# Substitutions in a minibinder against a Tenacibaculum peptidase C39 family protein

The binder covers a surface of loops and a few strand residues on its target, a peptidase C39 family protein from Tenacibaculum. This surface offers aromatic rings, charged side chains and exposed backbone. All structures and binding outcomes described here are computed predictions, and none comes from an experiment.

Target sequence: MDSLRKHRENEESKEFAETQSITFIPQPFNSMLCGQACLAMIMGKTINEICKDLGKDWSTCIQSDIMPFLNRNGYKTRLIKGVDIDFDEVPNSSIIRIAYPNEKAHFIIKSETKYIDPDYGIIQEVKANRKITHYLTYAKKTQ

Starting sequence of the 78-residue minibinder: QPLAEYDPEAGRPVLGPGYVDAFIDFIRRYADIIGYPISEKEVEEVQRKVAEQLIKLPESERADNANLIVQKEVNKLQ

The two are predicted to dock like this:
């Protein structure tokens, strides 16, 4: 009998049922703050507050900076690394890491079937041939 | 170094020399996102119009507004 596993799966489903509306927060021009901007939008804080709380006002890593920050701030997260991920396949409530041809990384949010880019605002569809390397699902825990 | 300055020899605002490549990169990426095949001549025109608008803002406000100004000018090309 696997009742403990079934109970735990039900608790986890409740934790992931809640989604948040996102209000756009732009990063400053020519900054390295796209990760902090995404966190600011998710957590309802300013970019400066995120930089202080994170202890970083330069480029962030999705695995070593963004994921642990969300986890210690009451979010359950799951990081998916991959090749040939389509933007349509990414679930809502995700931070997406995009690799640029010049080896720079960029972070955007997928929320409510649209994309929120700290550089470019709210985008319904991404038309560019941009490569996803990771996405990080997030859900605020209900307690 | 300022994001935009008045060039007295040209008699017009220009983007700060240290930021020209960053602005070109931003303009081209935004055009790519919206699916607009932007030409070199159009990039130069956007740069000029962005410089004209940035110079009117206090230096402390320019970075916070530059992204939106670029987007507006590229959108006009459609």
């Amino acid at each position: 009998m696997d009742s403990l596993r079934k109970h735990r799966e039900n608790e986890e489903s409740k934790e992931f049922a809640e989604t948040q509306s996102i209000t756009f927060i732009p990063q400053p021009f020519n900054s390295m703050l796209c990760g902090q901007a995404c966190l600011a939008m998710i957590m309802g804080k300013t970019i400066n507050e995120i930089c202080k709380d994170l202890g970083k006002d330069w480029s962030t890593c999705i695995q070593s900076d963004i994921m642990p920050f969300l986890n210690r701030n009451g979010y359950k997260t799951r990081l998916i690394k991959g090749v040939d991920i389509d933007f349509d396949e990414v679930p809502n409530s995700s931070i997406i890491r995009i690799a640029y041809p010049n080896e720079k990384a960029h972070f955007i949010i997928k929320s409510e079937t649209k994309y929120i880019d700290p550089d470019y605002g709210i985008i319904q569809e991404v038309k560019a041939n941009r490569k996803i390397t990771h996405y990080l699902t997030y859900a605020k825990k209900t307690q | 170094q300022p994001l935009a300055e008045y060039d007295p020899e040209a008699g017009r605002p220009v983007l700060g020399p240290g930021y020209v490549d960053a602005f070109i990169d931003f303009i081209r990426r935004y055009a790519d996102i919206i699916g607009y095949p932007i030409s070199e001549k159009e990039v130069e025109e956007v740069q000029r119009k962005v410089a004209e608008q940035l110079i009117k803002l206090p230096e402390s406000e320019r970075a916070d507004n530059a992204n939106l100004i670029v987007q507006k000018e590229v959108n006009k090309l459609q």

In the starting model, binder helices 1 and 3 gather around target Phe29, Asp119 and Tyr120. Each step makes one or more substitutions in the parent, the best design so far, and is compared with it.

## The contacts around target Phe29

Step 1 combines F23V+Y30F+N67K. In the parent, binder Phe23 rests against target Phe29, and binder Tyr30 against target Tyr120. Binder Asn67 touches target Phe29 and hydrogen-bonds to the backbone of Gln27 and to both backbone and side chain of Asp119. Predicted binding is far weaker. The model finds no reliable placement for the variant, and this step cannot separate the three effects.

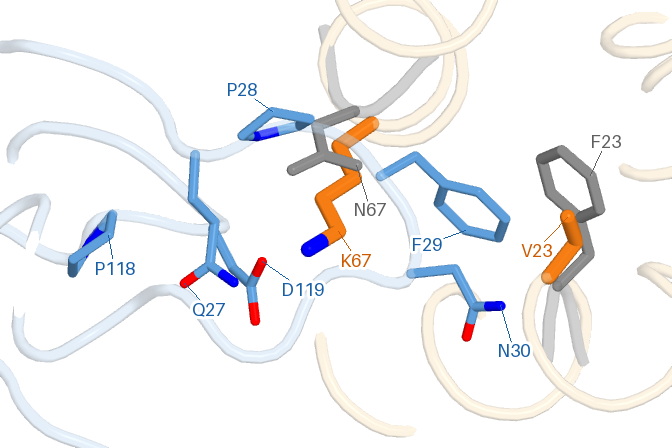
N67K and F23V are overlaid on the parent's pose near target Gln27, Phe29 and Asp119, with old side chains gray, new ones orange and target residues blue. Only one of the repeated predictions is pictured each time, with dashes for its possible hydrogen bonds; the discussion ignores those that don't recur across predictions.

Step 2, F23Y, adds a hydroxyl to the binder ring that meets target Phe29. The variant ranks worse. Its pose is uncertain, but a polar group may be poorly accommodated in this nonpolar contact.

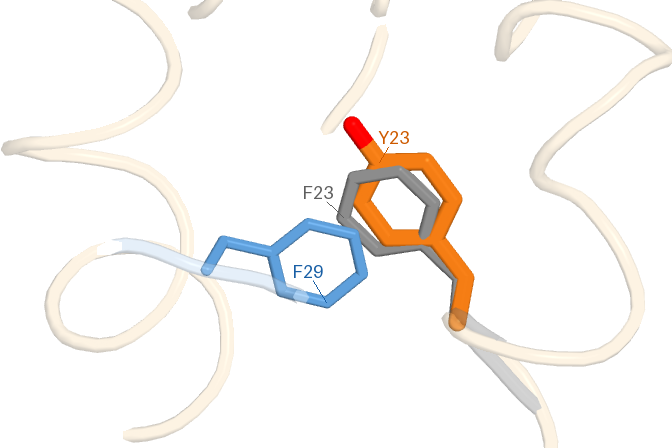
F23Y is overlaid on the parent's pose beside target Phe29.

Step 3 makes N67K alone, replacing the amide bonded to target Gln27 and Asp119. By the model, this design is far less likely to bind, and no dependable pose emerges. A long lysine probably cannot reproduce the hydrogen bonds of a compact amide, even with an acidic partner nearby. This substitution could by itself account for step 1.

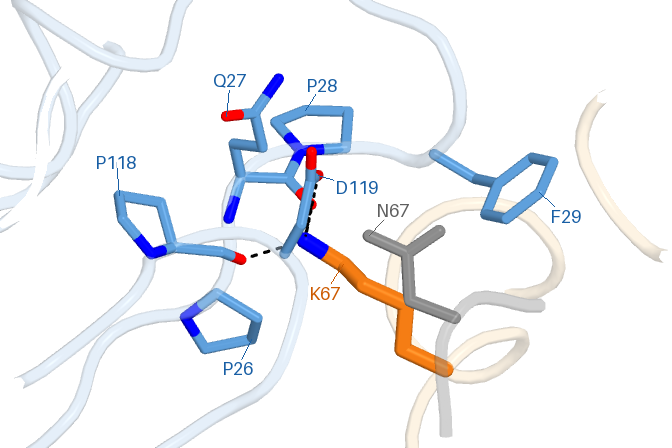
N67K is shown with target residues including Gln27, Phe29 and Asp119.

## The periphery and the surface near target Tyr100 and Tyr120

Step 4, K72R, changes a helix 3 residue that has no persistent target contact. The ranking is essentially unchanged, and the parent stays. Arginine keeps the positive charge and likewise finds no steady partner.

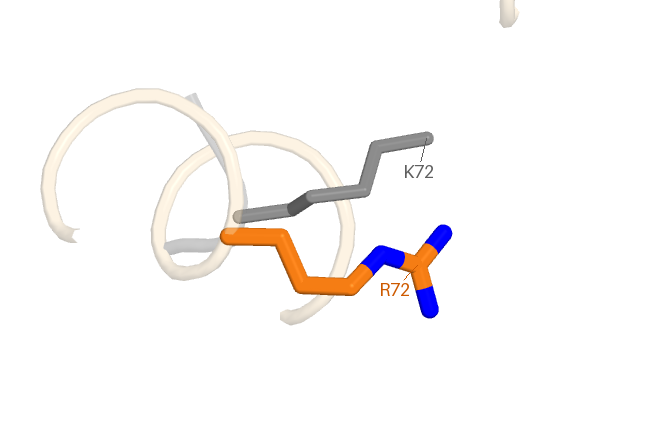
K72R is shown with no target residue near enough to draw.

Step 5, R29F, puts an aromatic ring in place of binder Arg29, which lies against target Tyr100. The substitution is computed to be strongly unfavorable. The binder has no well-defined pose, suggesting that a rigid ring cannot stand in for arginine's reach or charge.

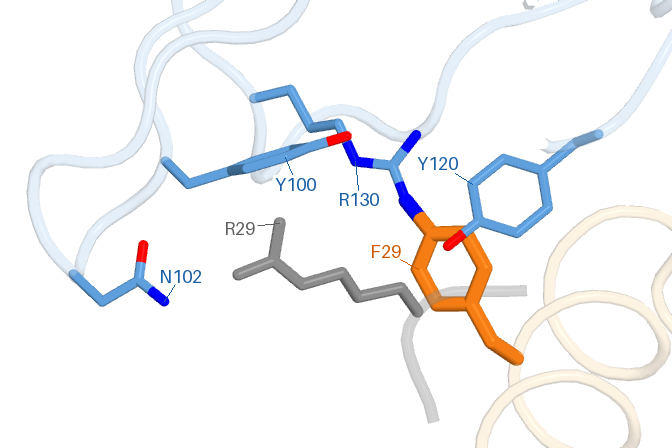
R29F is shown with target Tyr100, Asn102, Tyr120 and Arg130.

Step 6, I33L, alters a helix 1 side chain nestled against target Tyr120, Ile123 and Arg130. Predicted binding is about the same, and the substitution is not kept. Leucine loses the Arg130 contact but holds the other two, which may be the more important ones.

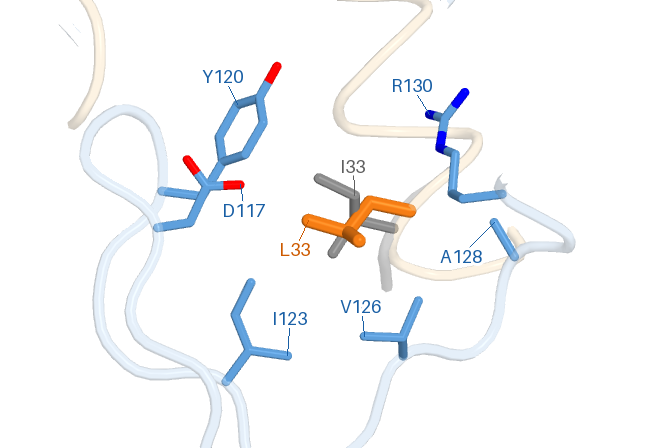
I33L is shown with target residues including Tyr120, Ile123 and Arg130.

Step 7, R29V, shortens the binder side chain that touches target Tyr100. The design ranks far worse and cannot be placed with confidence. Valine is a poor helix former, but the similar result with phenylalanine points to the loss of arginine itself.

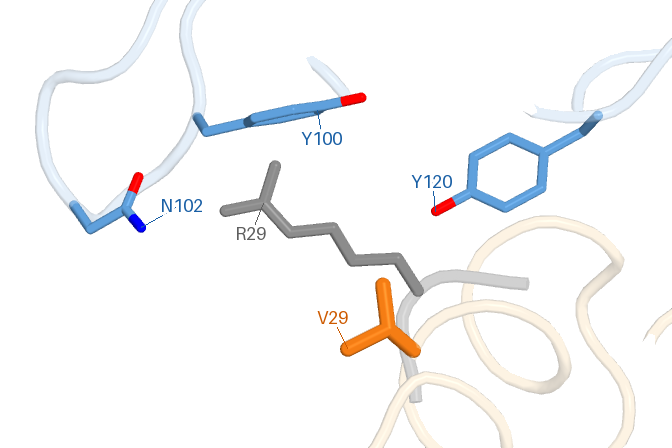
R29V is overlaid on the parent's pose near target Tyr100, Asn102 and Tyr120.

Step 8 combines F23W+A66V+Q71F. Binder Phe23 and Ala66 both touch target Phe29, while binder Gln71 lies against target Tyr120 and hydrogen-bonds to the backbone of Asp119. Predicted binding is much weaker. No reliable pose remains; three larger side chains may crowd the interface, though none can be singled out.

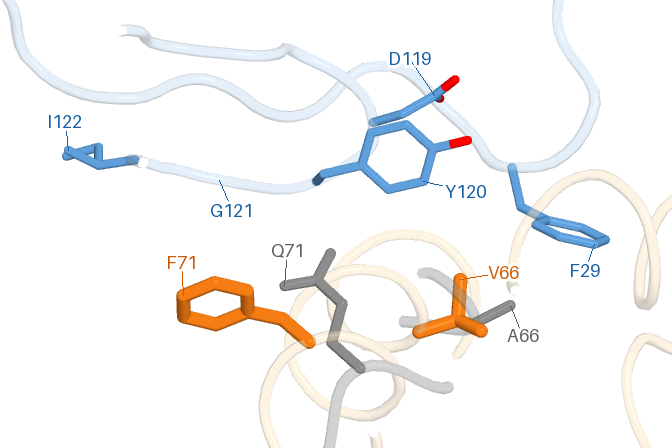
Q71F and A66V are shown with target residues including Phe29, Asp119 and Tyr120.

## The flanks of helix 1

Step 9, D25E, lengthens an acidic binder residue that makes no lasting target contact. The substitution is computed to be favorable, and the variant becomes the parent. Binder Glu25 forms a salt bridge with target Lys104, and binder Arg29 gains contact with target Tyr120. The extra methylene probably brings the carboxylate within reach of the lysine.

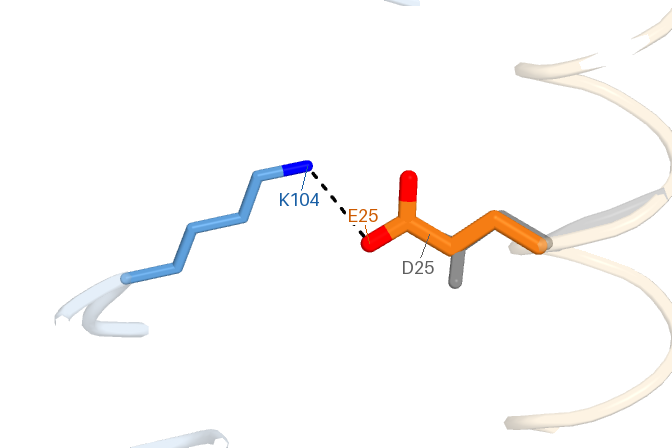
D25E is shown with target Lys104.

Step 10, I34S, replaces a binder isoleucine that only grazes target Lys127. The variant ranks far worse. Serine has no steady target contact, and a backbone hydrogen bond between binder Asp32 and target Ala128 disappears. The isoleucine may act indirectly, supporting this part of the binder's fold.

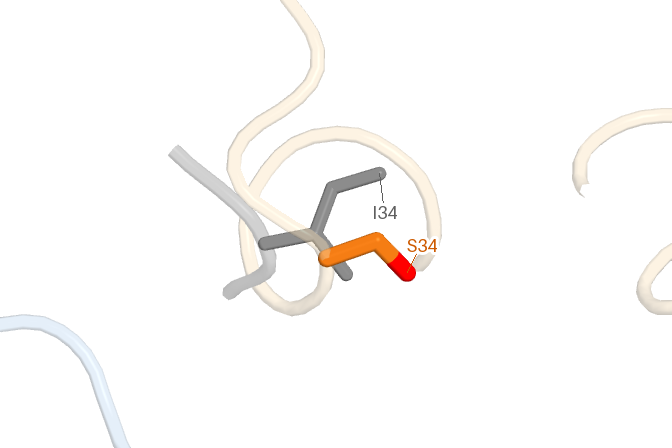
I34S is shown with no target residue within drawing range.

## Helix 3 and the region of target Asp119

Step 11 combines A22S+F23Y+N67H. All three original binder residues touch target Phe29, and Asn67 also hydrogen-bonds to target Gln27 and Asp119. The model rates binding as far less likely and gives no trustworthy pose. The result agrees with the earlier changes at binder positions 23 and 67, while the effect of A22S is unresolved.

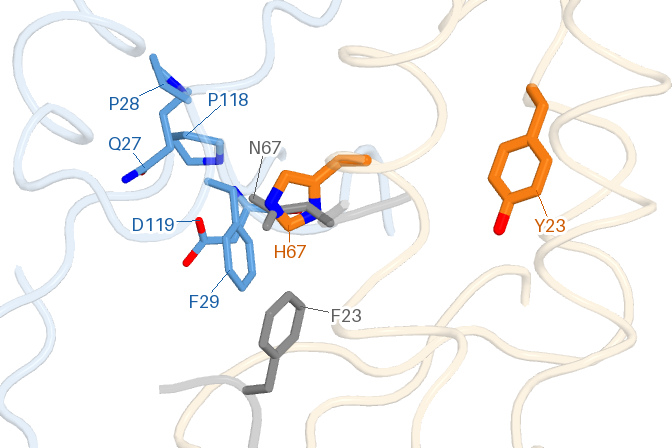
N67H and F23Y are shown with target residues including Gln27, Phe29 and Asp119.

Step 12, Q71E, puts an acid in place of the binder amide that touches target Tyr120 and bonds to the Asp119 backbone. Predicted binding is far weaker. Glutamate keeps the tyrosine contact but loses the hydrogen bond, and its charge is probably repelled by Asp119.

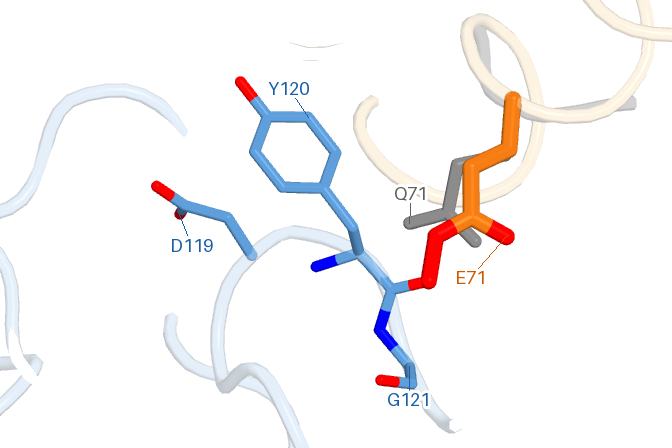
Q71E is shown with target Asp119, Tyr120 and Gly121.

Step 13, Q71M, replaces that same glutamine, beside target Asp119 and Tyr120, with a nonpolar side chain. The design ranks better and becomes the parent. Methionine also keeps the tyrosine contact without the hydrogen bond, which suggests that charge is the main problem with glutamate. Elsewhere, binder Phe26 gains a backbone hydrogen bond to target Tyr120, and binder Asn67 loses its bond to the target Asp119 side chain.

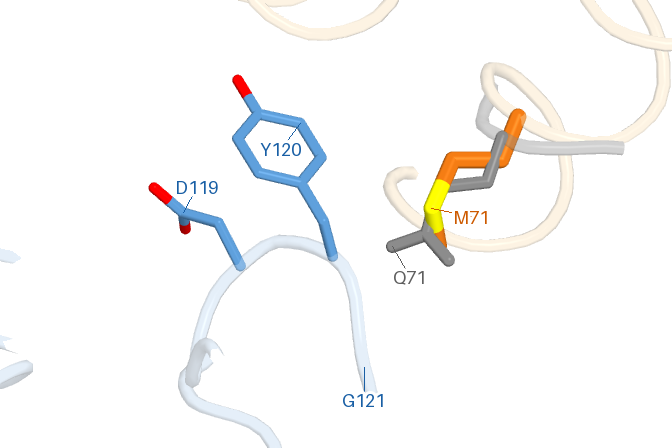
Q71M is shown with target Asp119, Tyr120 and Gly121.

Step 14 combines E42D+R48E+M71N. Binder Glu42 and Arg48, in helix 2, have no stable target contacts, whereas Met71 rests on target Tyr120. Predicted binding is stronger, and all three substitutions are carried forward. Binder Asn71 touches Tyr120 and restores the hydrogen bond to the target Asp119 backbone. Binder Asn67 now lies against Asp119 and bonds to its side chain instead of its backbone. The helix 2 residues still lack steady contacts, so the arrangement of the two amides is a plausible cause, although no variant isolates it.

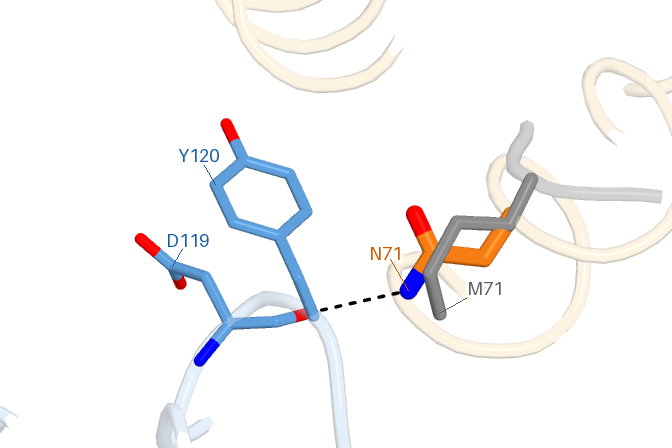
M71N is shown with target Asp119 and Tyr120.

## The target loops bearing Phe29 and Lys127

Step 15, A63Y, enlarges a helix 3 residue whose backbone hydrogen-bonds to that of target Phe29. The substitution is computed to be unfavorable. The bond persists and binder Leu68 gains contact with target Phe24, so the contacts do not explain the decline.

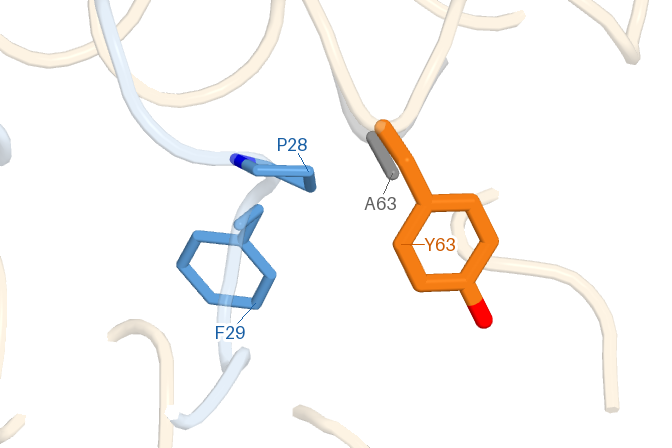
A63Y is shown with target Pro28 and Phe29.

Step 16, I34E, introduces an acid where binder Ile34 brushes target Lys127. By the model, the variant is much less likely to bind. Glutamate makes only glancing contact with the lysine. Binder Leu68 gains contacts with target Phe24 and Pro26, but backbone hydrogen bonds are lost from binder Phe26 to target Tyr120 and from binder Ile33 to target Lys127. As with serine, removing hydrophobic bulk may unsettle helix 1.

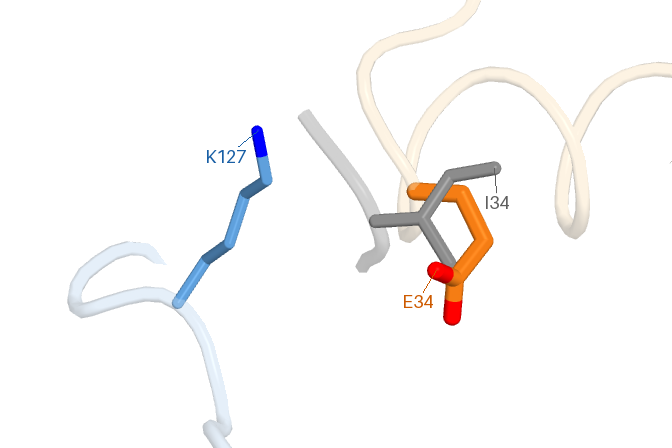
I34E is shown with target Lys127.

Step 17 applies F23Y to the current parent, where binder Phe23 still meets target Phe29. The variant ranks worse. Tyrosine preserves that contact, but binder Asn67 no longer packs against target Asp119. The hydroxyl may be costly to bury or may disturb neighboring side chains.

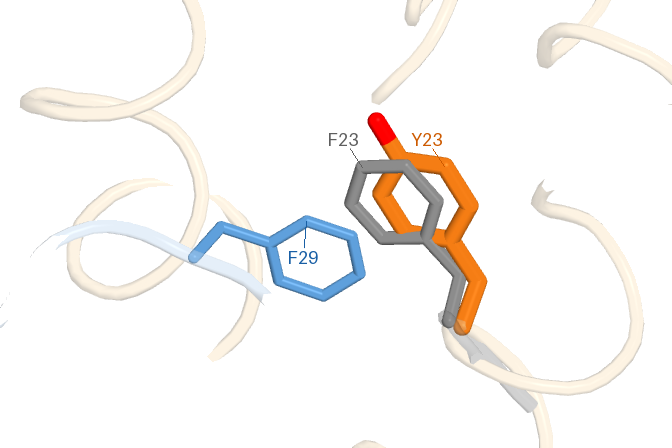
F23Y is shown with target Phe29.

## The interface as a whole

The best design is the product of step 14. It carries D25E+E42D+R48E+Q71N relative to the start, ranks far better than that design, and has a confidently predicted interface.

Final sequence: QPLAEYDPEAGRPVLGPGYVDAFIEFIRRYADIIGYPISEKDVEEVQEKVAEQLIKLPESERADNANLIVNKEVNKLQ

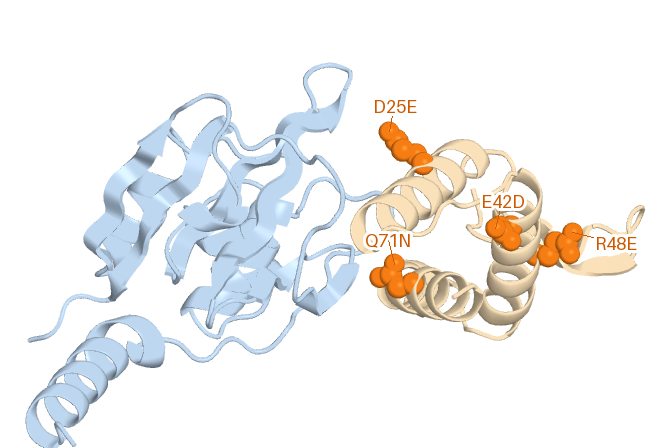
The final complex is shown with the target pale blue, the binder pale orange and the side chains that differ from the start as orange spheres.

The predictions favor a binder that fits closely around two target rings. Binder Leu3, Ala22, Phe23, Phe26, Ala66 and Asn67 surround target Phe29, while binder Phe26, Arg29, Tyr30, Ile33 and Asn71 cover target Tyr120. Several of these positions are supported only by modelled contacts, having never been varied alone.

Beside target Asp119, the model prefers neutral binder side chains: asparagine at 67, and an amide or methionine at 71. In helix 1 it favors phenylalanine at 23, arginine at 29, isoleucine or leucine at 33, and isoleucine at 34, despite that residue's minimal target contact. Glutamate is preferred to aspartate at 25, although its salt bridge is not among the final design's steady contacts.

The predictions argue against lysine at binder position 67, glutamate at 71, tyrosine at 23 or 63, the nonpolar replacements tried at 29 and the polar ones tried at 34. An opposite charge nearby on the target is not enough to make a charged substitution favorable in the model, probably because the hydrogen bonds or packing it displaces matter more.